# An antibody Fv against an archaeal lipoate–protein ligase

Target, an archaeal lipoate–protein ligase or possibly one domain of it: MKRAEYKVPGGKLLVAETEVKDGVLTTVKVTGDFFMHPEEAINDLEEALSGRDASQIDEIVEGFFRGKEITLFGVSEKDFAHVLKLTLES

Starting antibody Fv: VH: QVQLQQPGAELVKPGASVKLSCKASGYNFTAFAMNWVKQRPGQGLEWIGNIIIDLGLPHYNEKFKNKATLTVDTSSSTAYMQLSSLTSDDSAVYYCANPLFGKYYWGQGTLVTVSA VL: DIVMTQAAPSVPVTPGESVSISCRSSKSYPPDYALRRLYWFLQRPGQSPQLLIYRASNRASGVPDRFSGSGSGTAFTLRISRVEAEDVGVYYCLQLLQGQQTFGAGTKLELK

Structure prediction before any mutation:
């Protein structure tokens, strides 16, 4: 798996690990010292991206947070897409 | 309270198509994906695919990519699965199912019977 | 492709006994990642499946504490202590990995 870290300016750390095969995200793991409530939502974000084309990260992350009651501290919604795309850079 | 409502039965002829509905209530419909599962009589459960409702973006089990088409109507909070070119192998109960934050809710299932 | 194997197609039990139902994944993943993606369902005769255990060991709301789940590596177990008549049905494991949802073939719990 490829790994990236992103310390949000003035915020918290995001860590992403991905595995990509033929342009498809086969494994997505996101961790860090940020706050997310409900905490189960991180698993749902990981599943929303799994099996999807890596080119769709921005669209999927944006749609994932739209309409859900998820509370974040230390990071913003777009920071998740940012750190995930960092894993795609060799 | 989360509810996924499906019609009880559909009787269809071989070679035809059928469009199964799953009407959701008790949560924000567009915020979550909808999953579809097949169960042939006396058999186990098979995942057909899901759809990210907000994006209208389906993802299929390879086995079903040429059989099933997943769509949504957000104005009615209804997910649809169309099954094409029906054969007796398509006779089954079809469930819609919805994971919400580590939970997993099921409809009552629609019994599709393919009969001449 | 991931295959989820439930080796026992049926298990006969006497009410009051304890039973374990096994599920094995064909593919190894980091332990915490695979455990967070394992689910157990009960399907009673004539009913839709119902969630029993999510993320390998967490009981769903309303599920009695005689149901417990555990796992390590590729091997996962549902334990039912003091089986009751209402526990009759087919038990399925499910793993959500690689954008797929893969069910085991099911294990039927039968009273004898």
């Amino acid at each position: 798996m490829k790994r990236a870290e992103y310390k949000v300016p003035g915020g918290k750390l995001l860590v992403a690990e991905t595995e990509v095969k033929d342009g498809v995200l086969t494994t997505v793991k996101v961790t860090g010292d940020f706050f997310m409530h409900p905490e189960e939502a991180i698993n749902d974000l990981e599943e929303a991206l799994s099996g999807r084309d890596a080119s769709q990260i921005d669209e999927i992350v944006e749609g994932f947070f739209r309409g859900k009651e998820i509370t974040l501290f230390g990071v913003s919604e777009k920071d998740f897409a940012h750190v995930l795309k960092l894993t795609l850079e060799s | 309270q989360v509810q996924l409502q499906q019609p009880g039965a559909e009787l269809v002829k071989p070679g035809a198509s059928v469009k199964l509905s799953c009407k959701a209530s008790g949560y924000n419909f567009t915020a979550f994906a909808m999953n579809w599962v097949k169960q042939r009589p006396g058999q186990g459960l098979e995942w057909i695919g899901n759809i990210i409702i907000d994006l209208g973006l389906p993802h299929y089990n390879e086995k079903f990519k040429n059989k099933a088409t997943l769509t949504v109507d957000t104005s009615s909070s209804t997910a649809y699965m169309q099954l094409s070119s029906l054969t007796s192998d398509d006779s089954a109960v079809y469930y819609c199912a919805n994971p919400l934050f580590g939970k997993y809710y099921w409809g009552q299932g629609t019994l599709v019977t393919v009969s001449a | 492709d991931i295959v989820m194997t439930q080796a026992a197609p049926s298990v006969p039990v006497t009410p009051g006994e304890s039973v374990s139902i096994s599920c094995r994944s064909s593919k190894s993943y980091p332990p915490d990642y695979a455990l967070r993606r394992l689910y157990w369902f009960l399907q009673r005769p004539g009913q839709s499946p119902q969630l029993l255990i999510y993320r390998a060991s967490n009981r769903a709301s309303g599920v009695p504490d005689r149901f417990s789940g555990s796992g390590s590596g590729t091997a996962f177990t549902l334990r039912i202590s003091r089986v009751e008549a209402e526990d009759v049905g087919v038990y399925y494991c499910l793993q959500l990995l690689q954008g797929q949802q893969t069910f085991g073939a099911g294990t039927k719990l039968e009273l004898k």

The site centers on an acidic target helix carrying Glu40, Asp44, Glu46 and Glu47. The light chain also reaches a strand bearing target Lys29, while the heavy chain meets a second helix at Ile60 and loops bearing Arg52, Arg66 and Lys68. Numbering is sequential along each chain. All structures and outcomes here are a model's predictions about the interface, and none comes from an experiment.

## The two helices and their neighboring loops

We begin with heavy-chain p.Leu55Tyr + light-chain p.Arg37Tyr. Leu55 rests against target Glu59 and Ile60, and Arg37 forms salt bridges with target Glu46 and Glu47. The pair is expected to hurt badly, and the complex cannot be placed reliably. Losing a positive charge beside the glutamates is a plausible cause, as is extra bulk at 55.

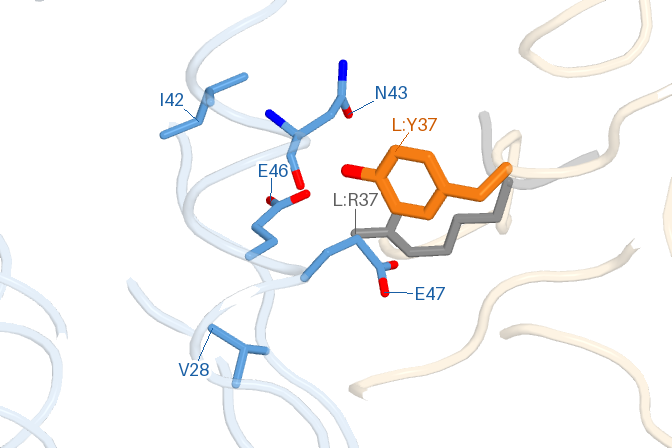
Light-chain p.Arg37Tyr is overlaid on the earlier pose near target Glu46 and Glu47, with the old side chain gray, the new one orange and target residues blue. Only one of the repeated predictions is pictured each time, with dashes for its possible hydrogen bonds; the text counts only contacts that most of the models share.

Next comes heavy-chain p.Asp54Arg + p.Phe101Met. Asp54 pairs with target Arg66, while Phe101 lies against target Pro38, Ala41, Lys68 and Ile70 and makes a backbone hydrogen bond to Asp44. This variant is expected to help and becomes the best design so far. Met101 covers the same patch without that bond. Arg54 hydrogen-bonds to the backbone of target Arg66, which may outweigh bringing like charges together.

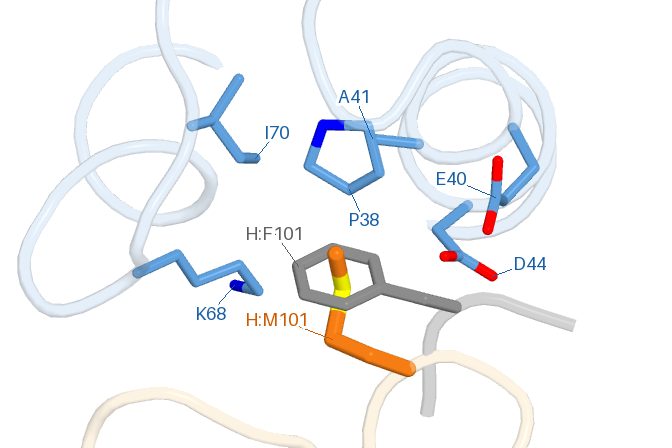
Heavy-chain p.Phe101Met is shown among target Pro38, Ala41, Asp44, Lys68 and Ile70.

In heavy-chain p.Pro58Glu + light-chain p.Leu96Glu, the proline being replaced bonds through its backbone to target Arg52, and the leucine grazes target Glu47. The change is expected to hurt severely, with no dependable pose emerging. Glu96 could repel Glu47, and losing proline could loosen CDR-H2.

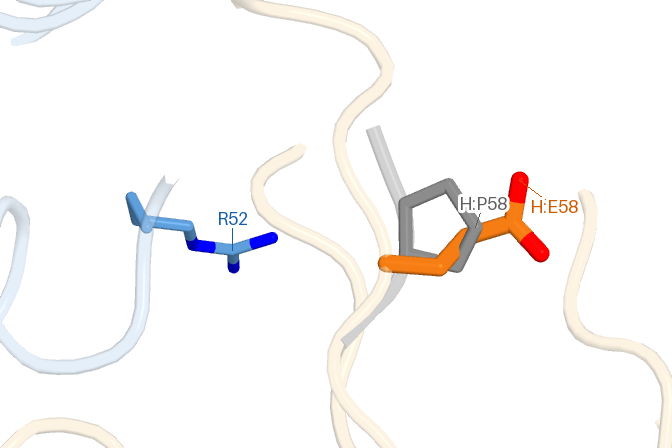
Heavy-chain p.Pro58Glu is overlaid on the earlier pose beside target Arg52.

Heavy-chain p.Met101Phe + light-chain p.Pro30Asp + p.Arg37Lys alters the methionine on the target's Pro38 patch, a proline with no stable contact, and an arginine that bridges to target Glu46 and leans on Glu47. Together they are expected to help, and all three are carried forward. Phe101 regains its backbone bond to target Asp44, Asp30 pairs with target Lys29, and Lys37 bridges both glutamates. Better charge matching probably contributes, though no mutation can take sole credit.

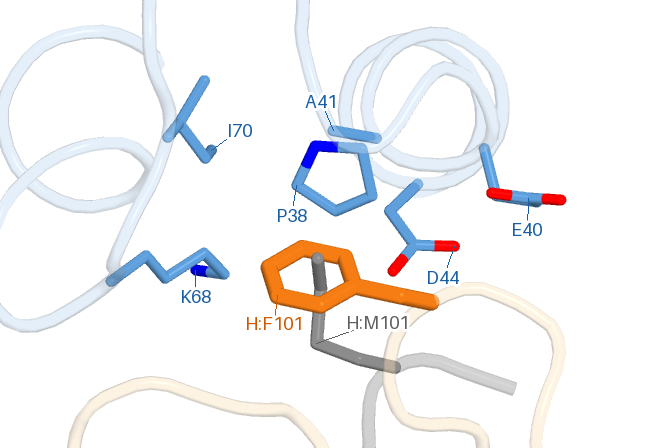
Heavy-chain p.Met101Phe is shown with target Pro38, Ala41, Asp44, Lys68 and Ile70.

Heavy-chain p.Phe32Met + light-chain p.Lys37Glu replaces a ring lying against target Lys68 and the lysine bridging target Glu46 and Glu47. It is expected to hurt greatly, and the pose becomes uncertain. Repulsion between Glu37 and the glutamates is the likeliest explanation, although the lost ring may also matter.

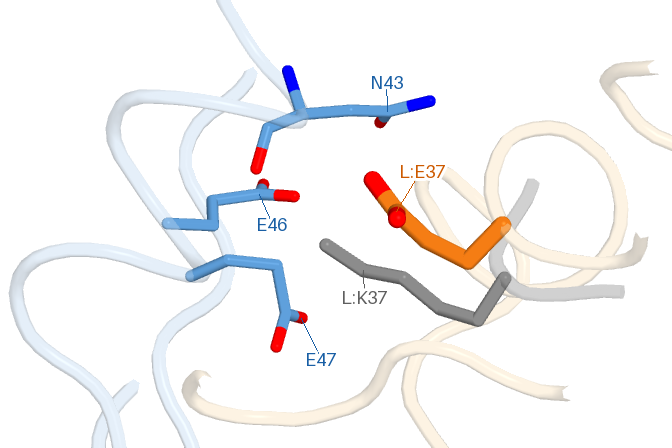
Light-chain p.Lys37Glu is overlaid on the earlier pose near target Asn43, Glu46 and Glu47.

## The strand and the Arg66–Ile70 loop

Heavy-chain p.Phe101Tyr + light-chain p.Tyr29Phe adds a hydroxyl to the ring on the target's Pro38 patch and removes one from a tyrosine hydrogen-bonded to target Thr27. Little difference is expected, so the best design so far stands. Tyr101 keeps its contacts apart from target Ile70, and Phe29 only brushes Thr27. Both swaps seem tolerable, unless their effects cancel.

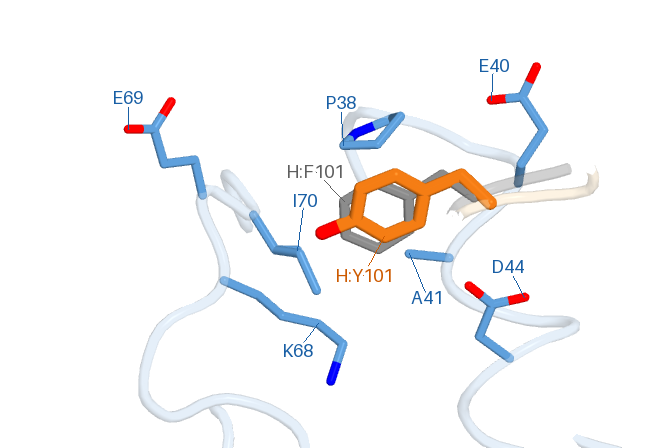
Heavy-chain p.Phe101Tyr is shown near target Pro38, Ala41, Lys68 and Ile70.

Heavy-chain p.Arg54Asp + light-chain p.Lys37Arg restores two starting residues. At this point Arg54 bonds to the backbones of target Gly63 and Arg66, and Lys37 bridges target Glu46 and Glu47. The reversal is expected to hurt. Asp54 exchanges its backbone bonds for a salt bridge to Arg66, while Arg37 bridges only Glu46. This suggests that Arg54, Lys37 or both contribute, and that an obvious charge pair need not be the better choice.

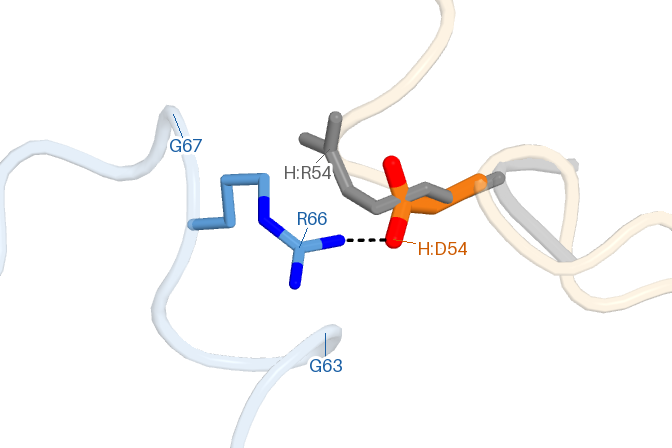
Heavy-chain p.Arg54Asp is shown beside target Gly63, Arg66 and Gly67.

Consider heavy-chain p.Ile52Asp + light-chain p.Tyr33Gln. Ile52 sits against target Arg52 and Ile60, while Tyr33 lies along target Thr27 to Lys29 and bonds to the Val28 backbone. These mutations are expected to hurt. Asp52 scarcely reaches Arg52, and heavy-chain Asn50 loses its bond to that arginine. Gln33 keeps the Val28 bond and adds one to target Glu46, but covers less of the strand. The new polar groups apparently cannot make up for the lost packing.

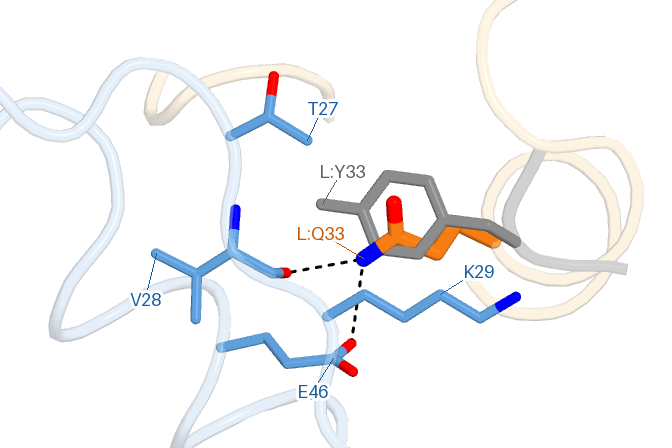
Light-chain p.Tyr33Gln is shown with target Thr27, Val28, Lys29 and Glu46.

With heavy-chain p.Ala31Asp + p.His59Thr, the alanine in question touches target Gly67 and bonds through its backbone to Lys68, and the histidine rests on target Gly51 and Arg52. This too is expected to hurt. Asp31 lies against Lys68 without forming a salt bridge, and Thr59 bonds to the Gly51 backbone. Heavy-chain Asn28 loses its bond to Gly67, so the fit along this loop may be disturbed.

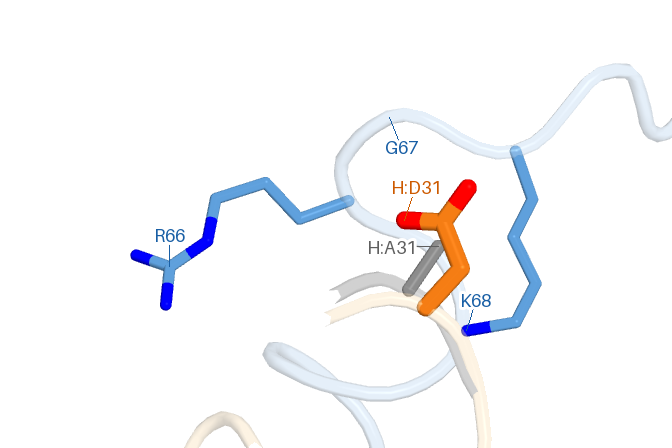
Heavy-chain p.Ala31Asp is shown beside target Arg66, Gly67 and Lys68.

## Around Arg52 and the central helix

Heavy-chain p.Pro58Val + p.Phe101Leu changes a proline that now only grazes target Arg52 and the ring against target Pro38, Ala41, Lys68 and Ile70. The combination is expected to hurt substantially, and no convincing pose remains. Proline may be shaping its loop. Alternatively, branched leucine may fit the patch less well than a ring or flexible methionine.

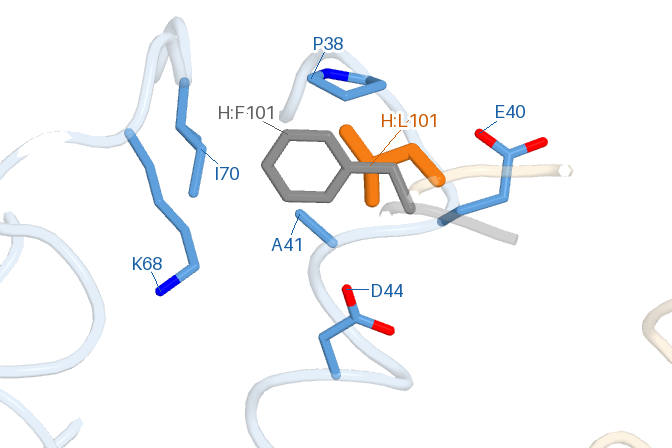
Heavy-chain p.Phe101Leu is overlaid on the earlier pose among target Pro38, Ala41, Lys68 and Ile70.

Heavy-chain p.Ile52Leu + light-chain p.Lys37Gly reshapes the side chain against target Arg52 and Ile60 and removes the one bridging target Glu46 and Glu47. It is expected to hurt badly, leaving the binding mode unresolved. The lost charge is the stronger suspect, but the leucine cannot be cleared.

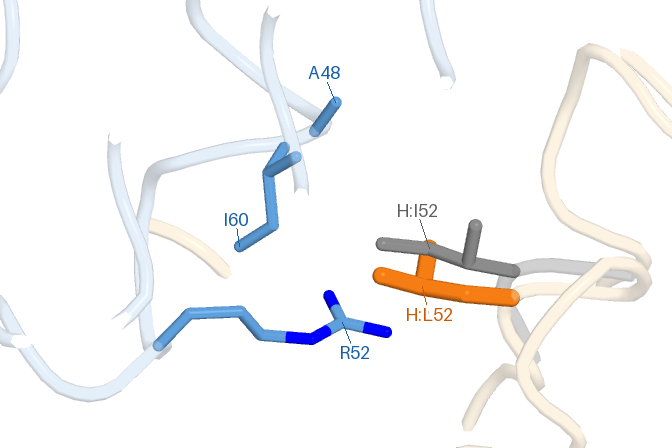
Heavy-chain p.Ile52Leu is overlaid on the earlier pose near target Ala48, Arg52 and Ile60.

Heavy-chain p.Phe101Val + light-chain p.Lys37Tyr alters both the ring on the target's Pro38 patch and the lysine at its glutamates. Again the variant is expected to hurt greatly and has no trustworthy pose. Valine is probably too short to span the patch, and tyrosine cannot form the salt bridges.

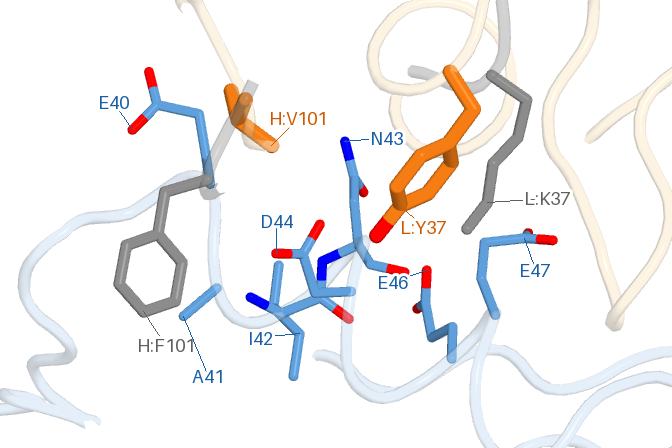
Heavy-chain p.Phe101Val + light-chain p.Lys37Tyr is overlaid on the earlier pose along target Glu40 to Glu47.

Now take heavy-chain p.Asn28Leu + light-chain p.Arg36Thr. Asn28 bonds to the target Gly67 backbone, while Arg36 bonds to target Asn43 and pairs with Glu46. Replacing them is expected to hurt severely, and the antibody cannot be positioned with confidence. Leucine's side chain cannot hydrogen-bond and threonine is short and neutral, so either anchor may be lost.

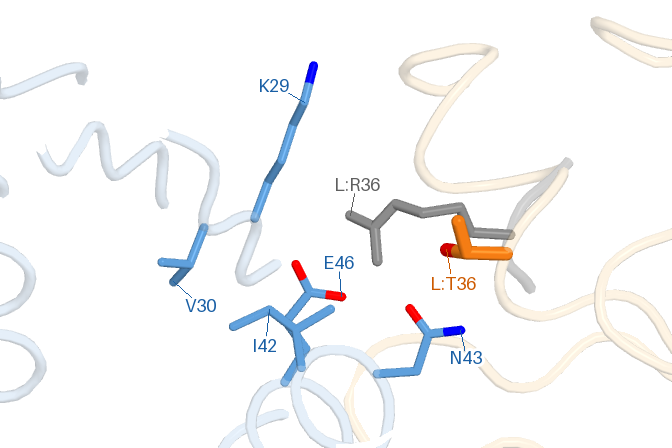
Light-chain p.Arg36Thr is overlaid on the earlier pose near target Asn43 and Glu46.

In heavy-chain p.Leu57Asn + p.Pro58Thr + light-chain p.Asp30Glu, Leu57 starts out against target Arg52, Gln56 and Ile60, with a backbone bond to Arg52. Pro58 grazes that arginine, and Asp30 pairs with target Lys29. The set is expected to hurt by a wide margin. Asn57 makes only a hydrogen bond to Gln56, Thr58 still grazes Arg52, and heavy-chain His59 loses its contacts. Glu30 keeps the salt bridge but approaches target Glu17. A loosened CDR-H2 seems likely, perhaps compounded by repulsion.

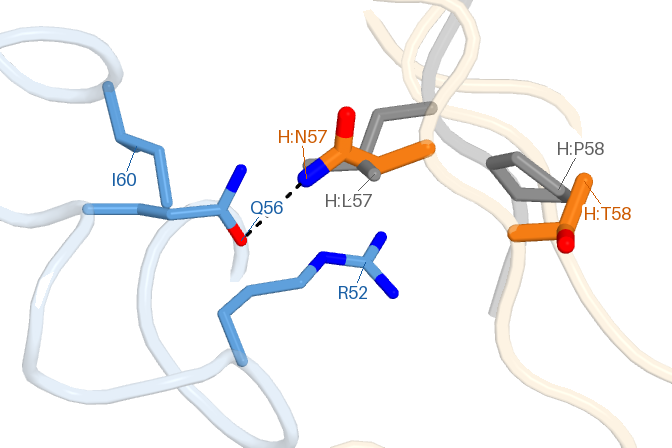
Heavy-chain p.Leu57Asn + p.Pro58Thr is shown with target Arg52, Gln56 and Ile60.

Heavy-chain p.Pro99Lys + p.Leu100Gln replaces two CDR-H3 residues that only brush target Asp44. The pair is expected to help and becomes the best design so far. Lys99 forms salt bridges with target Asp44 and Glu47, Gln100 stays marginal, and heavy-chain Phe101 gains packing against target Glu40 and Asp44. The added charge facing the acidic helix is the probable reason, although it is never tested alone.

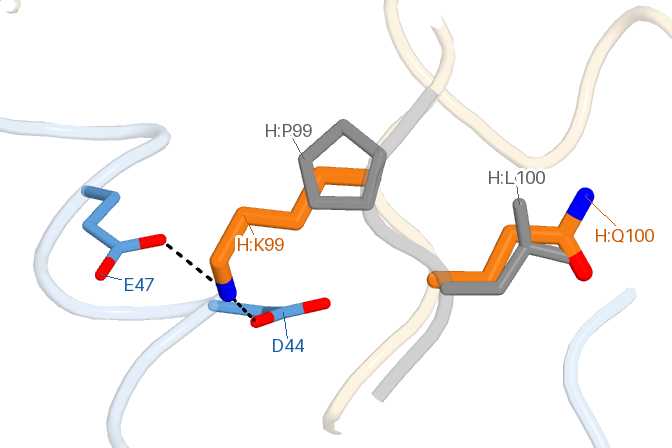
Heavy-chain p.Pro99Lys + p.Leu100Gln is shown beside target Asp44 and Glu47.

Heavy-chain p.Ile52Lys + p.Leu55Gly changes the isoleucine against target Arg52 and Ile60 and the leucine against target Glu59 and Ile60. This variant is expected to hurt. Lys52 only skims those residues, Gly55 makes no lasting contact, and heavy-chain Asn50 loses its bond to Arg52. Stripping the nonpolar cover from Ile60 is the likely cost.

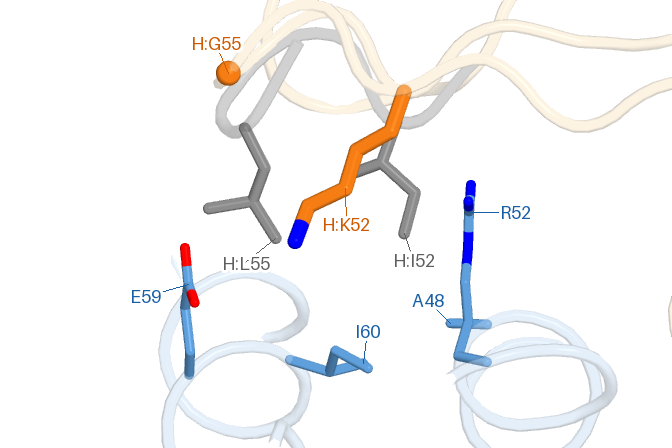
Heavy-chain p.Ile52Lys + p.Leu55Gly is shown near target Arg52, Glu59 and Ile60.

## The whole interface

The best design overall carries heavy-chain p.Asp54Arg + p.Pro99Lys + p.Leu100Gln and light-chain p.Pro30Asp + p.Arg37Lys. Together these are expected to help greatly relative to the start, and the modelled interface is confident.

Final sequence: VH: QVQLQQPGAELVKPGASVKLSCKASGYNFTAFAMNWVKQRPGQGLEWIGNIIIRLGLPHYNEKFKNKATLTVDTSSSTAYMQLSSLTSDDSAVYYCANKQFGKYYWGQGTLVTVSA VL: DIVMTQAAPSVPVTPGESVSISCRSSKSYDPDYALRKLYWFLQRPGQSPQLLIYRASNRASGVPDRFSGSGSGTAFTLRISRVEAEDVGVYYCLQLLQGQQTFGAGTKLELK

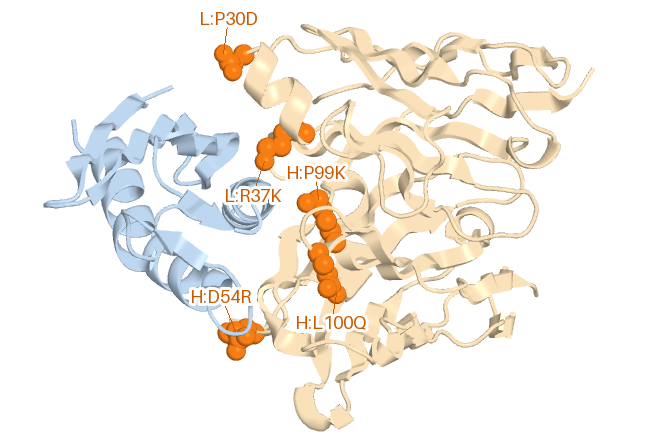
The final complex has the target in pale blue, the binder in pale orange and the side chains that differ from the start as orange spheres.

Because mutations always come in groups, preferences at single positions are inferences. The predictions favor positive side chains facing the target's acidic helix: light-chain Arg36 and Lys37 and heavy-chain Lys99, which between them engage Asp44, Glu46 and Glu47. At the strand, they favor light-chain Asp30 opposite target Lys29, with Tyr33 lying alongside.

On the heavy chain, they favor phenylalanine at 101 for the target's Pro38 patch, with tyrosine or methionine apparently tolerated. Ile52, Leu55 and Leu57 supply nonpolar packing around target Arg52 and Ile60, and Pro58 probably holds their loop in shape. Asn28 and Arg54 suit the exposed backbone at target Gly67 and Arg66.

The predictions argue against losing the positive charge at light-chain 36 or 37, adding acids opposite the acidic helix, placing leucine or valine at heavy-chain 101, replacing heavy-chain Pro58, or trading the nonpolar CDR-H2 contacts for polar side chains or glycine.